Substitutions in a minibinder against a Xanthomonadaceae N-acetyltransferase domain-containing protein

The target is an N-acetyltransferase domain-containing protein from Xanthomonadaceae, and the sequence used here may be one domain of it. The site consists of a helical stretch and neighbouring loops.

Target sequence: MSPLIETDRLHLRLLRDDDVDAAGMLALLNEPGFHEFIADRGVRTLEQARDYIHKGPFVSYAANGFGMYVIERREDGAWMGNAGLVRRNGLVHVDIGYALLGDFVGQGYALEAARGVVKHAREVLGIATLCAIVSKGNARSVCLLEKLGFVADGVTRLPGEEEDVLLFLLEKA

Starting binder, 74 residues: MDLIEEVEEFVKKQYKDINDEELLKELIEIFKKMIERSKENGRNVEVRLKIWKEILKQIKTKEEIKDFIEDLIQ

A model of the two together, with the target as the first chain:
């Protein structure tokens, strides 16, 4: 399947229910940074990762026309992480998300992917306003959002969550 | 109308071996509603239909269809 989003170095595409994407998701969901700043989803096996793909991304793609996408490097096909859009209960606006495998952090890939996602949201999906939520203390993500033009809009708490998160908006979408 | 018929035909063909007519009818009705909402909001329904077909090709068993429907309506 052709990529949905192309950038200078990256392709973003739908997740698939196959061994490659299951292994990538298993690795990503168990990155220390994922557990620290996002969540531990309890996914420990390839079978659980395939189930996660069905329950999250596939449902989102079907219901919303968007979701979290695989980031692949164009040069070598490396499976690098996820970037995309999420509709969350408790938030008025569509939420941008991104996460990389540790080996790819700090090289501008997340910002590049996120810029592609913003462009896709505006030009293909017709989404005027995006938001983002960030764990307190995640300075790297805050810096990335500011580079994208997001502006801090206080603190919020998702339904069922005990921790507050920082809220950012991009209104000129 | 062509798009609604296209969804119905795809589901019936894709799941011809699933012996649960009520389950497949429920799946079709969910997609019909999503088509109507997408038209009302001016969204590109053809792109969404392409995505739906790709996802449904990967949802193969009666149990997977049932779980998918439950997750969609939540």
């Amino acid at each position: 399947m052709s990529p949905l989003i192309e950038t200078d170095r990256l392709h973003l595409r739908l997740l698939r229910d196959d061994d490659v994407d299951a292994a990538g998701m298993l690795a990503l969901l168990n990155e220390p940074g994922f557990h620290e700043f996002i969540a531990d989803r309890g996914v420990r096996t390839l079978e659980q990762a395939r189930d996660y793909i069905h329950k999250g991304p596939f449902v989102s793609y079907a219901a919303n026309g968007f979701g979290m996408y695989v980031i692949e490097r164009r040069e070598d096909g490396a499976w690098m992480g996820n970037a995309g859009l999420v509709r969350r209960n408790g938030l008025v606006h569509v939420d941008i998300g991104y996460a990389l495998l540790g080996d790819f952090v700090g090289q501008g890939y997340a910002l590049e992917a996120a810029r592609g996602v913003v462009k896709h949201a505006r030009e293909v999906l017709g989404i005027a306003t995006l938001c983002a939520i960030v764990s307190k203390g995640n300075a790297r993500s805050v810096c990335l959002l500011e580079k994208l033009g997001f502006v801090a809009d206080g603190v919020t708490r998702l339904p069922g969550e005990e921790e507050d998160v920082l809220l950012f908006l991009l209104e000129k979408a | 109308m062509d798009l609604i018929e296209e969804v119905e035909e795809f589901v019936k063909k894709q799941y011809k071996d699933i012996n649960d007519e009520e389950l497949l009818k429920e799946l079709i009705e969910i997609f019909k509603k999503m088509i109507e909402r997408s038209k009302e909001n001016g969204r590109n329904v053809e792109v969404r239909l392409k995505i739906w077909k790709e996802i449904l090709k990967q949802i193969k068993t009666k149990e997977e269809i049932k779980d998918f429907i439950e997750d969609l309506i939540q």

All structures and outcomes described here are computed, and none has been verified by measurement. The helical part of the site spans target H54 to N64, bordered by M1, L14 to D17 and G65 in loops. The binder meets it mainly through its third helix (R48, I51, W52, E54, I55, Q58) and its fourth (F68, D71, L72). Each candidate is made from, and compared with, the best design so far, called the reference.

The first candidate carries R48S and W52L in the third helix. Binder R48 hydrogen-bonds to the backbone of target A62 and A63 and rests against N64, while binder W52 lies on A62 and also bonds to its backbone. With these substitutions, affinity will probably decrease, and they are not kept. S48 only grazes target G65, and L52 retains the contact with A62 without the hydrogen bond. New contacts of binder V47 with target V124 and binder L72 with target V59 apparently do not make up for the lost bonds.

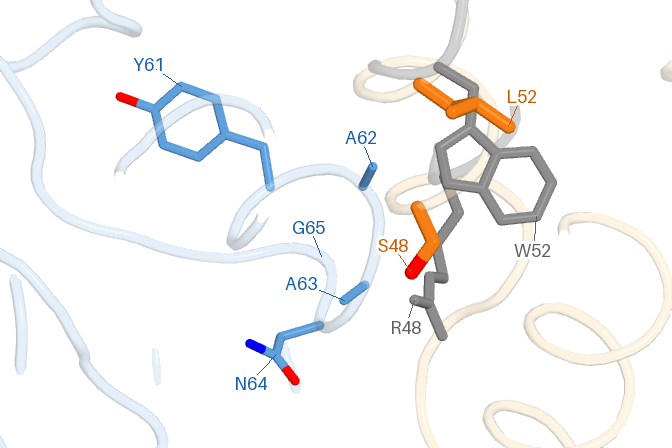
R48S and W52L beside target Y61 to G65, with old side chains in gray, new ones in orange and target residues in blue. In every panel, a dashed line is a polar contact in that particular model; the description keeps to bonds found in a majority of the models.

The next candidate combines I51Y and E54M, also in the third helix, where I51 sits against target Y61 and E54 against target M1. Predicted binding is much worse, and the reference stands. The model cannot place this binder reliably, so its new contacts are unknown. Tyrosine may be too bulky for the space beside target Y61, although E54M could also contribute.

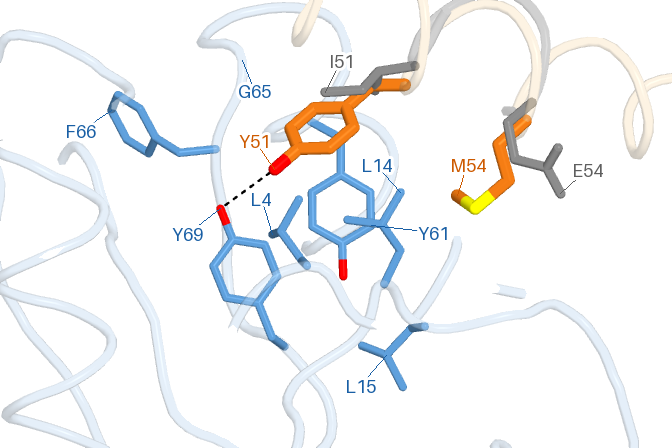
I51Y and E54M, with target residues including L14, L15, Y61 and F66.

I51V shortens the side chain that meets target Y61, and D71T replaces a fourth-helix aspartate lying against target V59. The predicted outcome is a loss of affinity, and neither is retained. Binder V51 makes only glancing contact with target L14 and Y61, while T71 lies against target K55 and V59. Binder E64 now meets target H54, and binder D67 meets target K55 but also approaches the like charge of target D51. Looser packing at position 51 is a plausible cause, perhaps compounded by that repulsion.

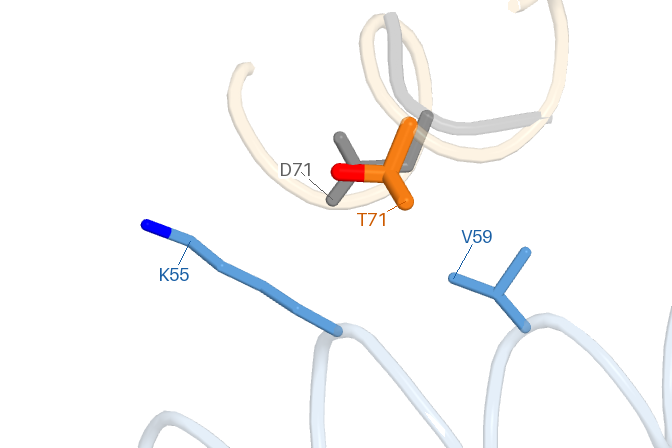
D71T beside target K55 and V59.

I51K and E64K put lysines in place of the isoleucine at target Y61 and a fourth-helix glutamate that brushes target H54. In this case affinity will probably fall sharply, so the reference is unchanged. No dependable bound structure emerges. Burying a charge where isoleucine met an aromatic ring could be costly, but the effect of the charge reversal at binder position 64 cannot be separated from it.

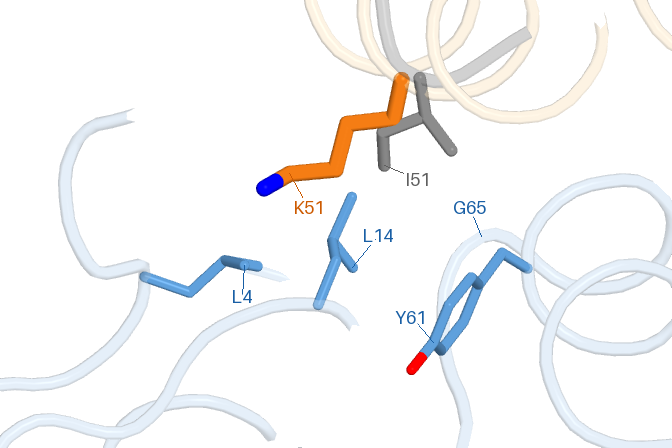
I51K laid onto the reference pose, with target L4, L14, Y61 and G65.

Another candidate pairs I51Y with E54L, changing the binder residues that touch target Y61 and M1. Modelled binding worsens greatly, and the pair is dropped. The position of the binder is again uncertain. Leucine and methionine at position 54 give similar outcomes alongside Y51, which fits either an oversized tyrosine or a need for the glutamate.

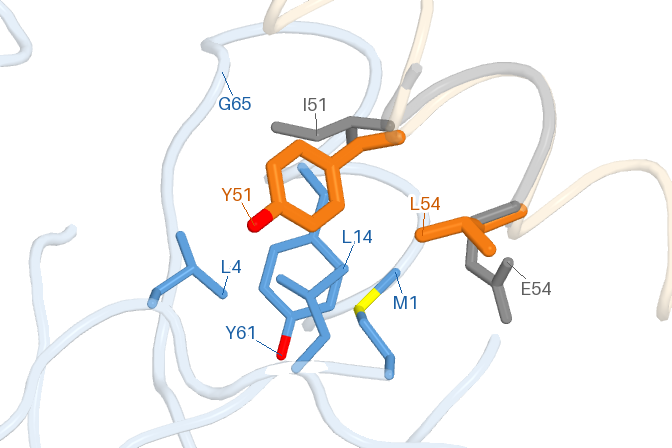
I51Y and E54L laid onto the reference pose, with target M1, L4, L14, Y61 and G65.

I30T alters a second-helix residue with no lasting target contact, and E64Q removes the charge from the glutamate at the edge of target H54. The prediction is essentially no change in affinity, and the reference is kept. Binder T30 still has no consistent partner, and Q64 touches H54 as lightly as before. Both positions probably contribute little to this version of the interface.

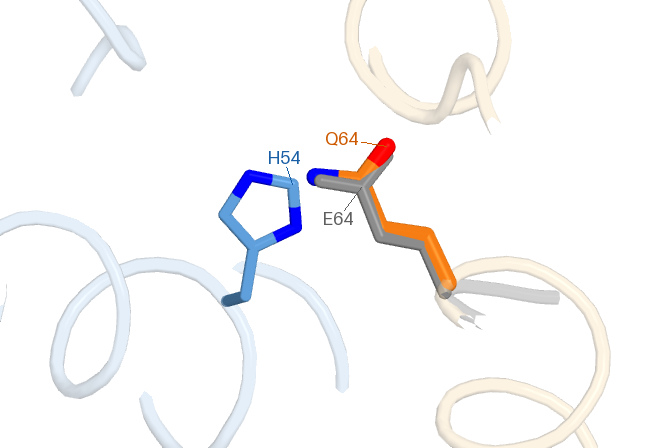
E64Q beside target H54.

R43E and L72D introduce acidic side chains. Binder R43, in a loop, hydrogen-bonds to the backbone of target L125, and binder L72, in the fourth helix, rests on target A63. After these substitutions, affinity is expected to drop steeply, and neither is adopted. The complex is too uncertain to show new contacts. Glutamate cannot donate a hydrogen bond as arginine does, and aspartate is a poor partner for an alanine methyl group, so either change could be responsible.

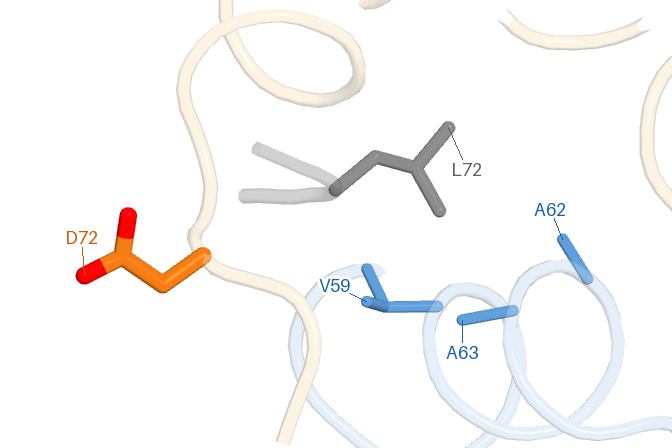
L72D laid onto the reference pose, with target V59, A62 and A63.

E54L and L72Y replace the binder residues lying against target M1 and A63, respectively. Binding is computed to be far weaker, leaving the reference in place. The model settles on no clear arrangement of the chains. Tyrosine may not fit where leucine approaches the target helix, though E54L is an equally possible cause.

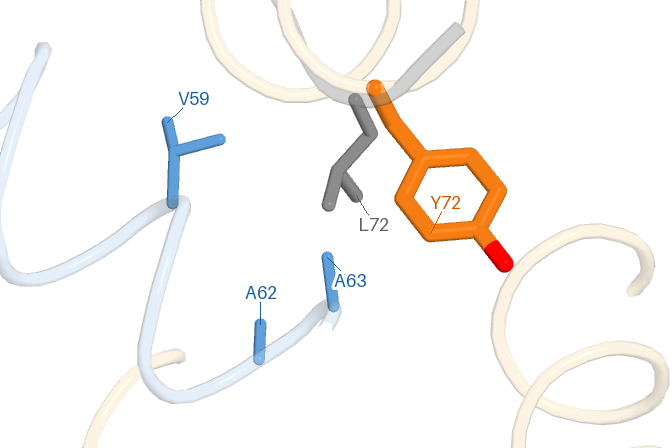
L72Y laid onto the reference pose, with target V59, A62 and A63.

The following candidate carries I51M and Q58T. Binder I51 meets target Y61, while binder Q58, further along the third helix, lies against target R16 and F58 and hydrogen-bonds to the backbone of target D17. A large loss of affinity is predicted, and the candidate is set aside. Its contacts cannot be assigned. Threonine is probably too short to reach the target loop, and flexible methionine may not reproduce the fit of a branched isoleucine.

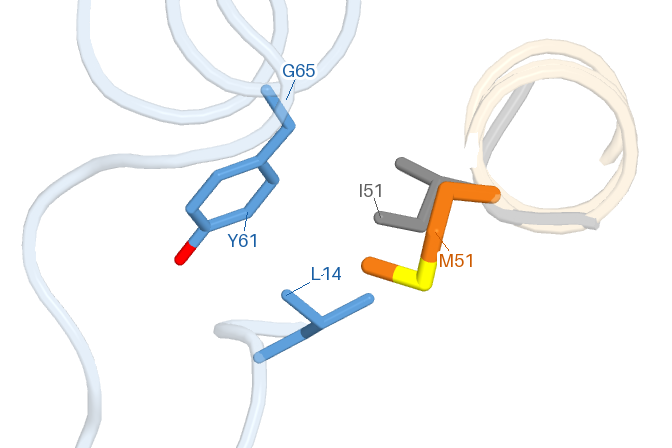
I51M laid onto the reference pose, with target L14, Y61 and G65.

E54L and Q58I put hydrophobic residues in place of the glutamate at target M1 and the glutamine bonded to target D17. With this pair, affinity will probably decrease greatly, and the reference remains. There is no trustworthy bound model to inspect. An isoleucine side chain cannot form the glutamine's hydrogen bond, and extra hydrophobic surface here appears to be no substitute for the polar residues.

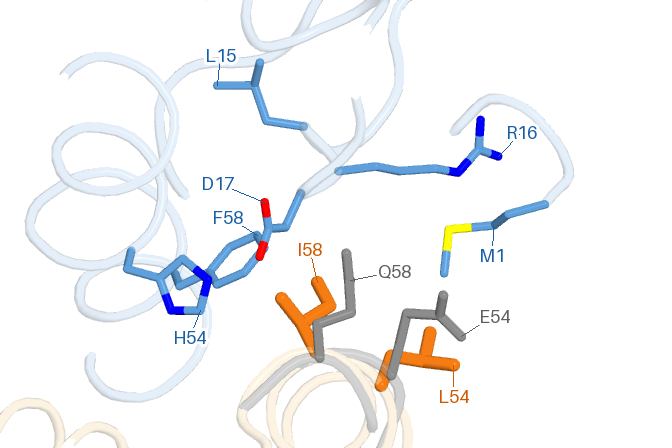
Q58I and E54L laid onto the reference pose, with target residues including M1, R16, D17 and F58.

Q58M and L72A change the binder residue that spans target R16, D17 and F58 and the one that covers target A63. Predicted binding is again much worse, and neither goes forward. The docking is unresolved. Methionine has roughly the reach of glutamine but lacks its amide, and alanine gives up most of leucine's surface, so both binder helices may lose their hold.

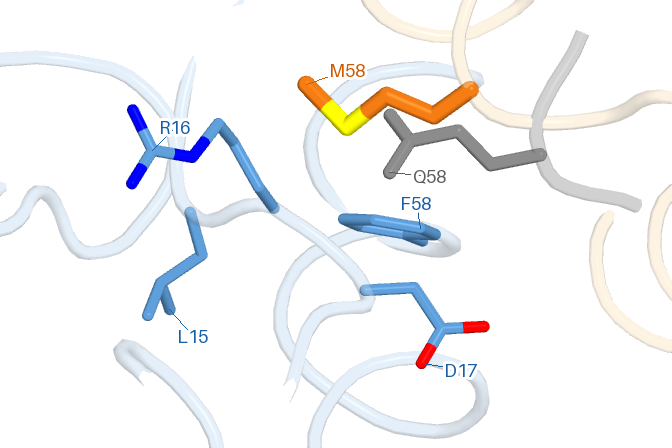
Q58M beside target L15, R16, D17 and F58.

I59V trims a binder loop residue that skims target H54, and D71L replaces the aspartate against target V59. The predicted outcome is a gain of affinity, and this candidate becomes the reference. Binder V59 lightly touches target H54 and F58, and binder L71 lies against target K55 and V59. Binder Q58 gains a backbone hydrogen bond to target H54, and binder F68 now meets target F58. Leucine plausibly suits the target's valine and the hydrocarbon stem of its lysine better than aspartate does. Threonine reached the same residues in the candidate with I51V, however, and the contribution of D71L is not isolated from that of I59V.

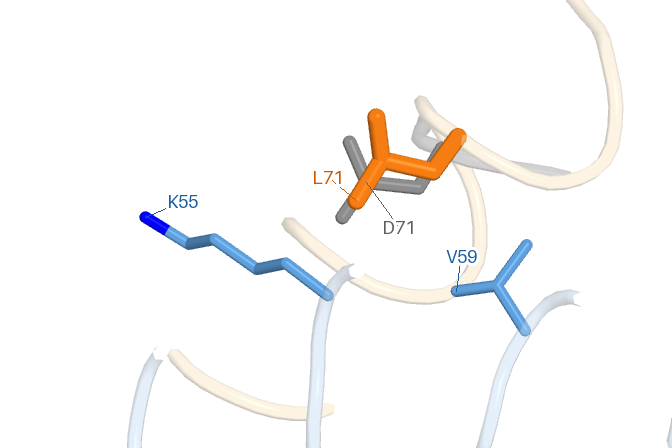
D71L beside target K55 and V59.

E64D and L72F are made on this reference, in which binder E64 rests on target H54 near the like charge of target D17, and binder L72 contacts target V59, A62 and A63. With these changes, affinity will probably fall a long way, and they are discarded. The binder cannot be positioned with confidence. Phenylalanine may crowd the target helix, as suggested for tyrosine, while aspartate keeps the negative charge and has less reach toward H54.

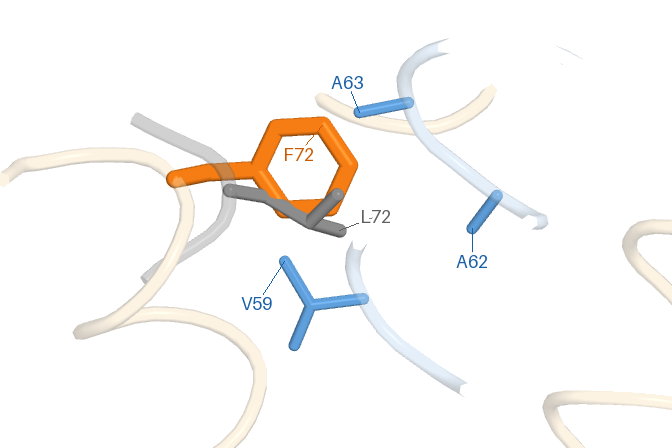
L72F laid onto the reference pose, with target V59, A62 and A63.

E64Q and D67S neutralize acidic residues in the fourth helix. Binder E64 lies on target H54 close to D17, and binder D67 rests against target K55 and forms a salt bridge with it. Modelled binding improves, and both substitutions join I59V and D71L in the reference. Q64 keeps the contact with H54 and adds a hydrogen bond to it, whereas S67 scarcely reaches K55. The new bond and relief of repulsion from D17 may outweigh the lost salt bridge. Since E64Q with I30T made little difference in the starting binder, the gain may depend on the intervening substitutions or on D67S.

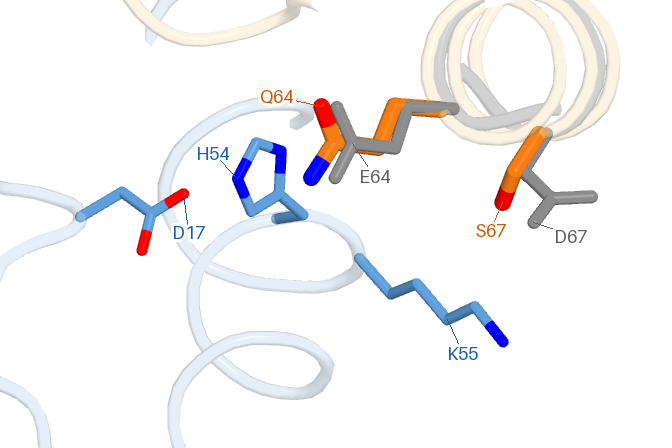
E64Q and D67S beside target D17, H54 and K55.

R48S and Q58F alter the third helix. In the current reference, binder R48 bonds to the backbone of target A63 and touches G65, and binder Q58 bonds to the backbone of target D17 while lying against R16 and F58. The prediction is a large loss of affinity, so the reference holds. No reliable complex is obtained. Serine is probably too short to keep the arginine's bond, and phenylalanine lacks the glutamine's amide, so the helix may lose its polar anchors.

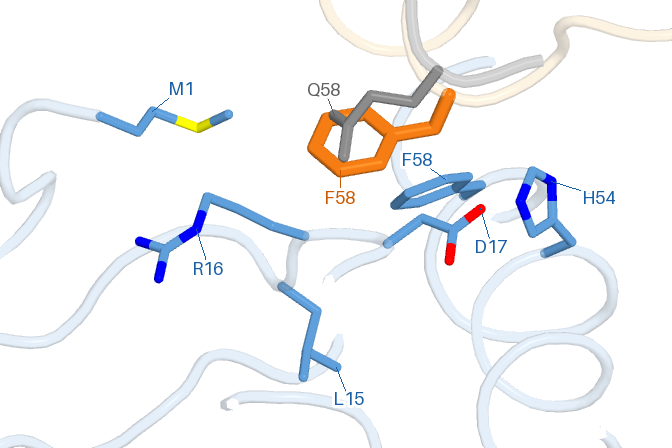
Q58F laid onto the reference pose, with target residues including R16, D17, H54 and F58.

The best design overall carries I59V, E64Q, D67S and D71L. It is predicted to bind far better than the starting binder, and its interface is modelled with confidence.

Final binder: MDLIEEVEEFVKKQYKDINDEELLKELIEIFKKMIERSKENGRNVEVRLKIWKEILKQVKTKEQIKSFIELLIQ

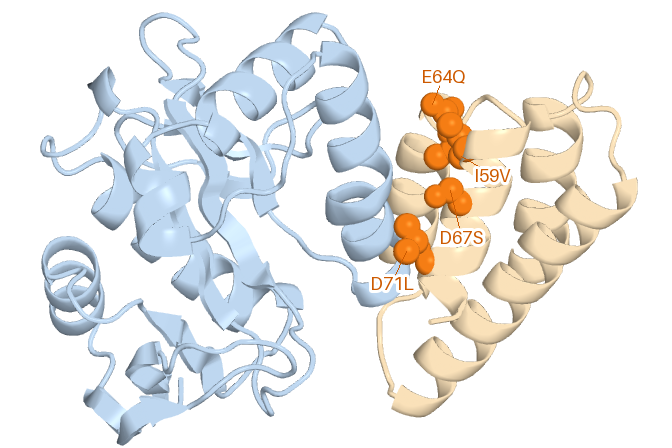
The whole final complex, with the target in pale blue, the binder in pale orange and side chains that differ from the start as orange spheres.

The predictions favor a binder that covers the target's nonpolar helical face with closely fitted hydrophobic side chains. Binder I51 and I55 meet target Y61, with I55 also on target F58, and binder F68 spans target F58, V59 and A62. Binder L71 covers target K55 and V59, and binder L72 covers target A62 and A63. Around this patch, the favored side chains are long enough to hydrogen-bond to the target backbone: binder R48 to A63, W52 to A62 and Q58 to D17. Binder E54 stays beside target M1. On the fourth helix, the predictions favor neutral Q64, bonded to target H54, together with S67 and L71 over the original acidic residues, accompanied by valine at binder position 59.

The changes to avoid are those that accompany predicted losses: smaller, bulkier, more flexible or charged replacements for binder I51, small, acidic or aromatic replacements for L72, hydrophobic replacements for E54, and removal of the hydrogen-bonding groups of R48, W52 or Q58. Because every candidate carries a pair of substitutions, each of these single-position preferences remains an inference.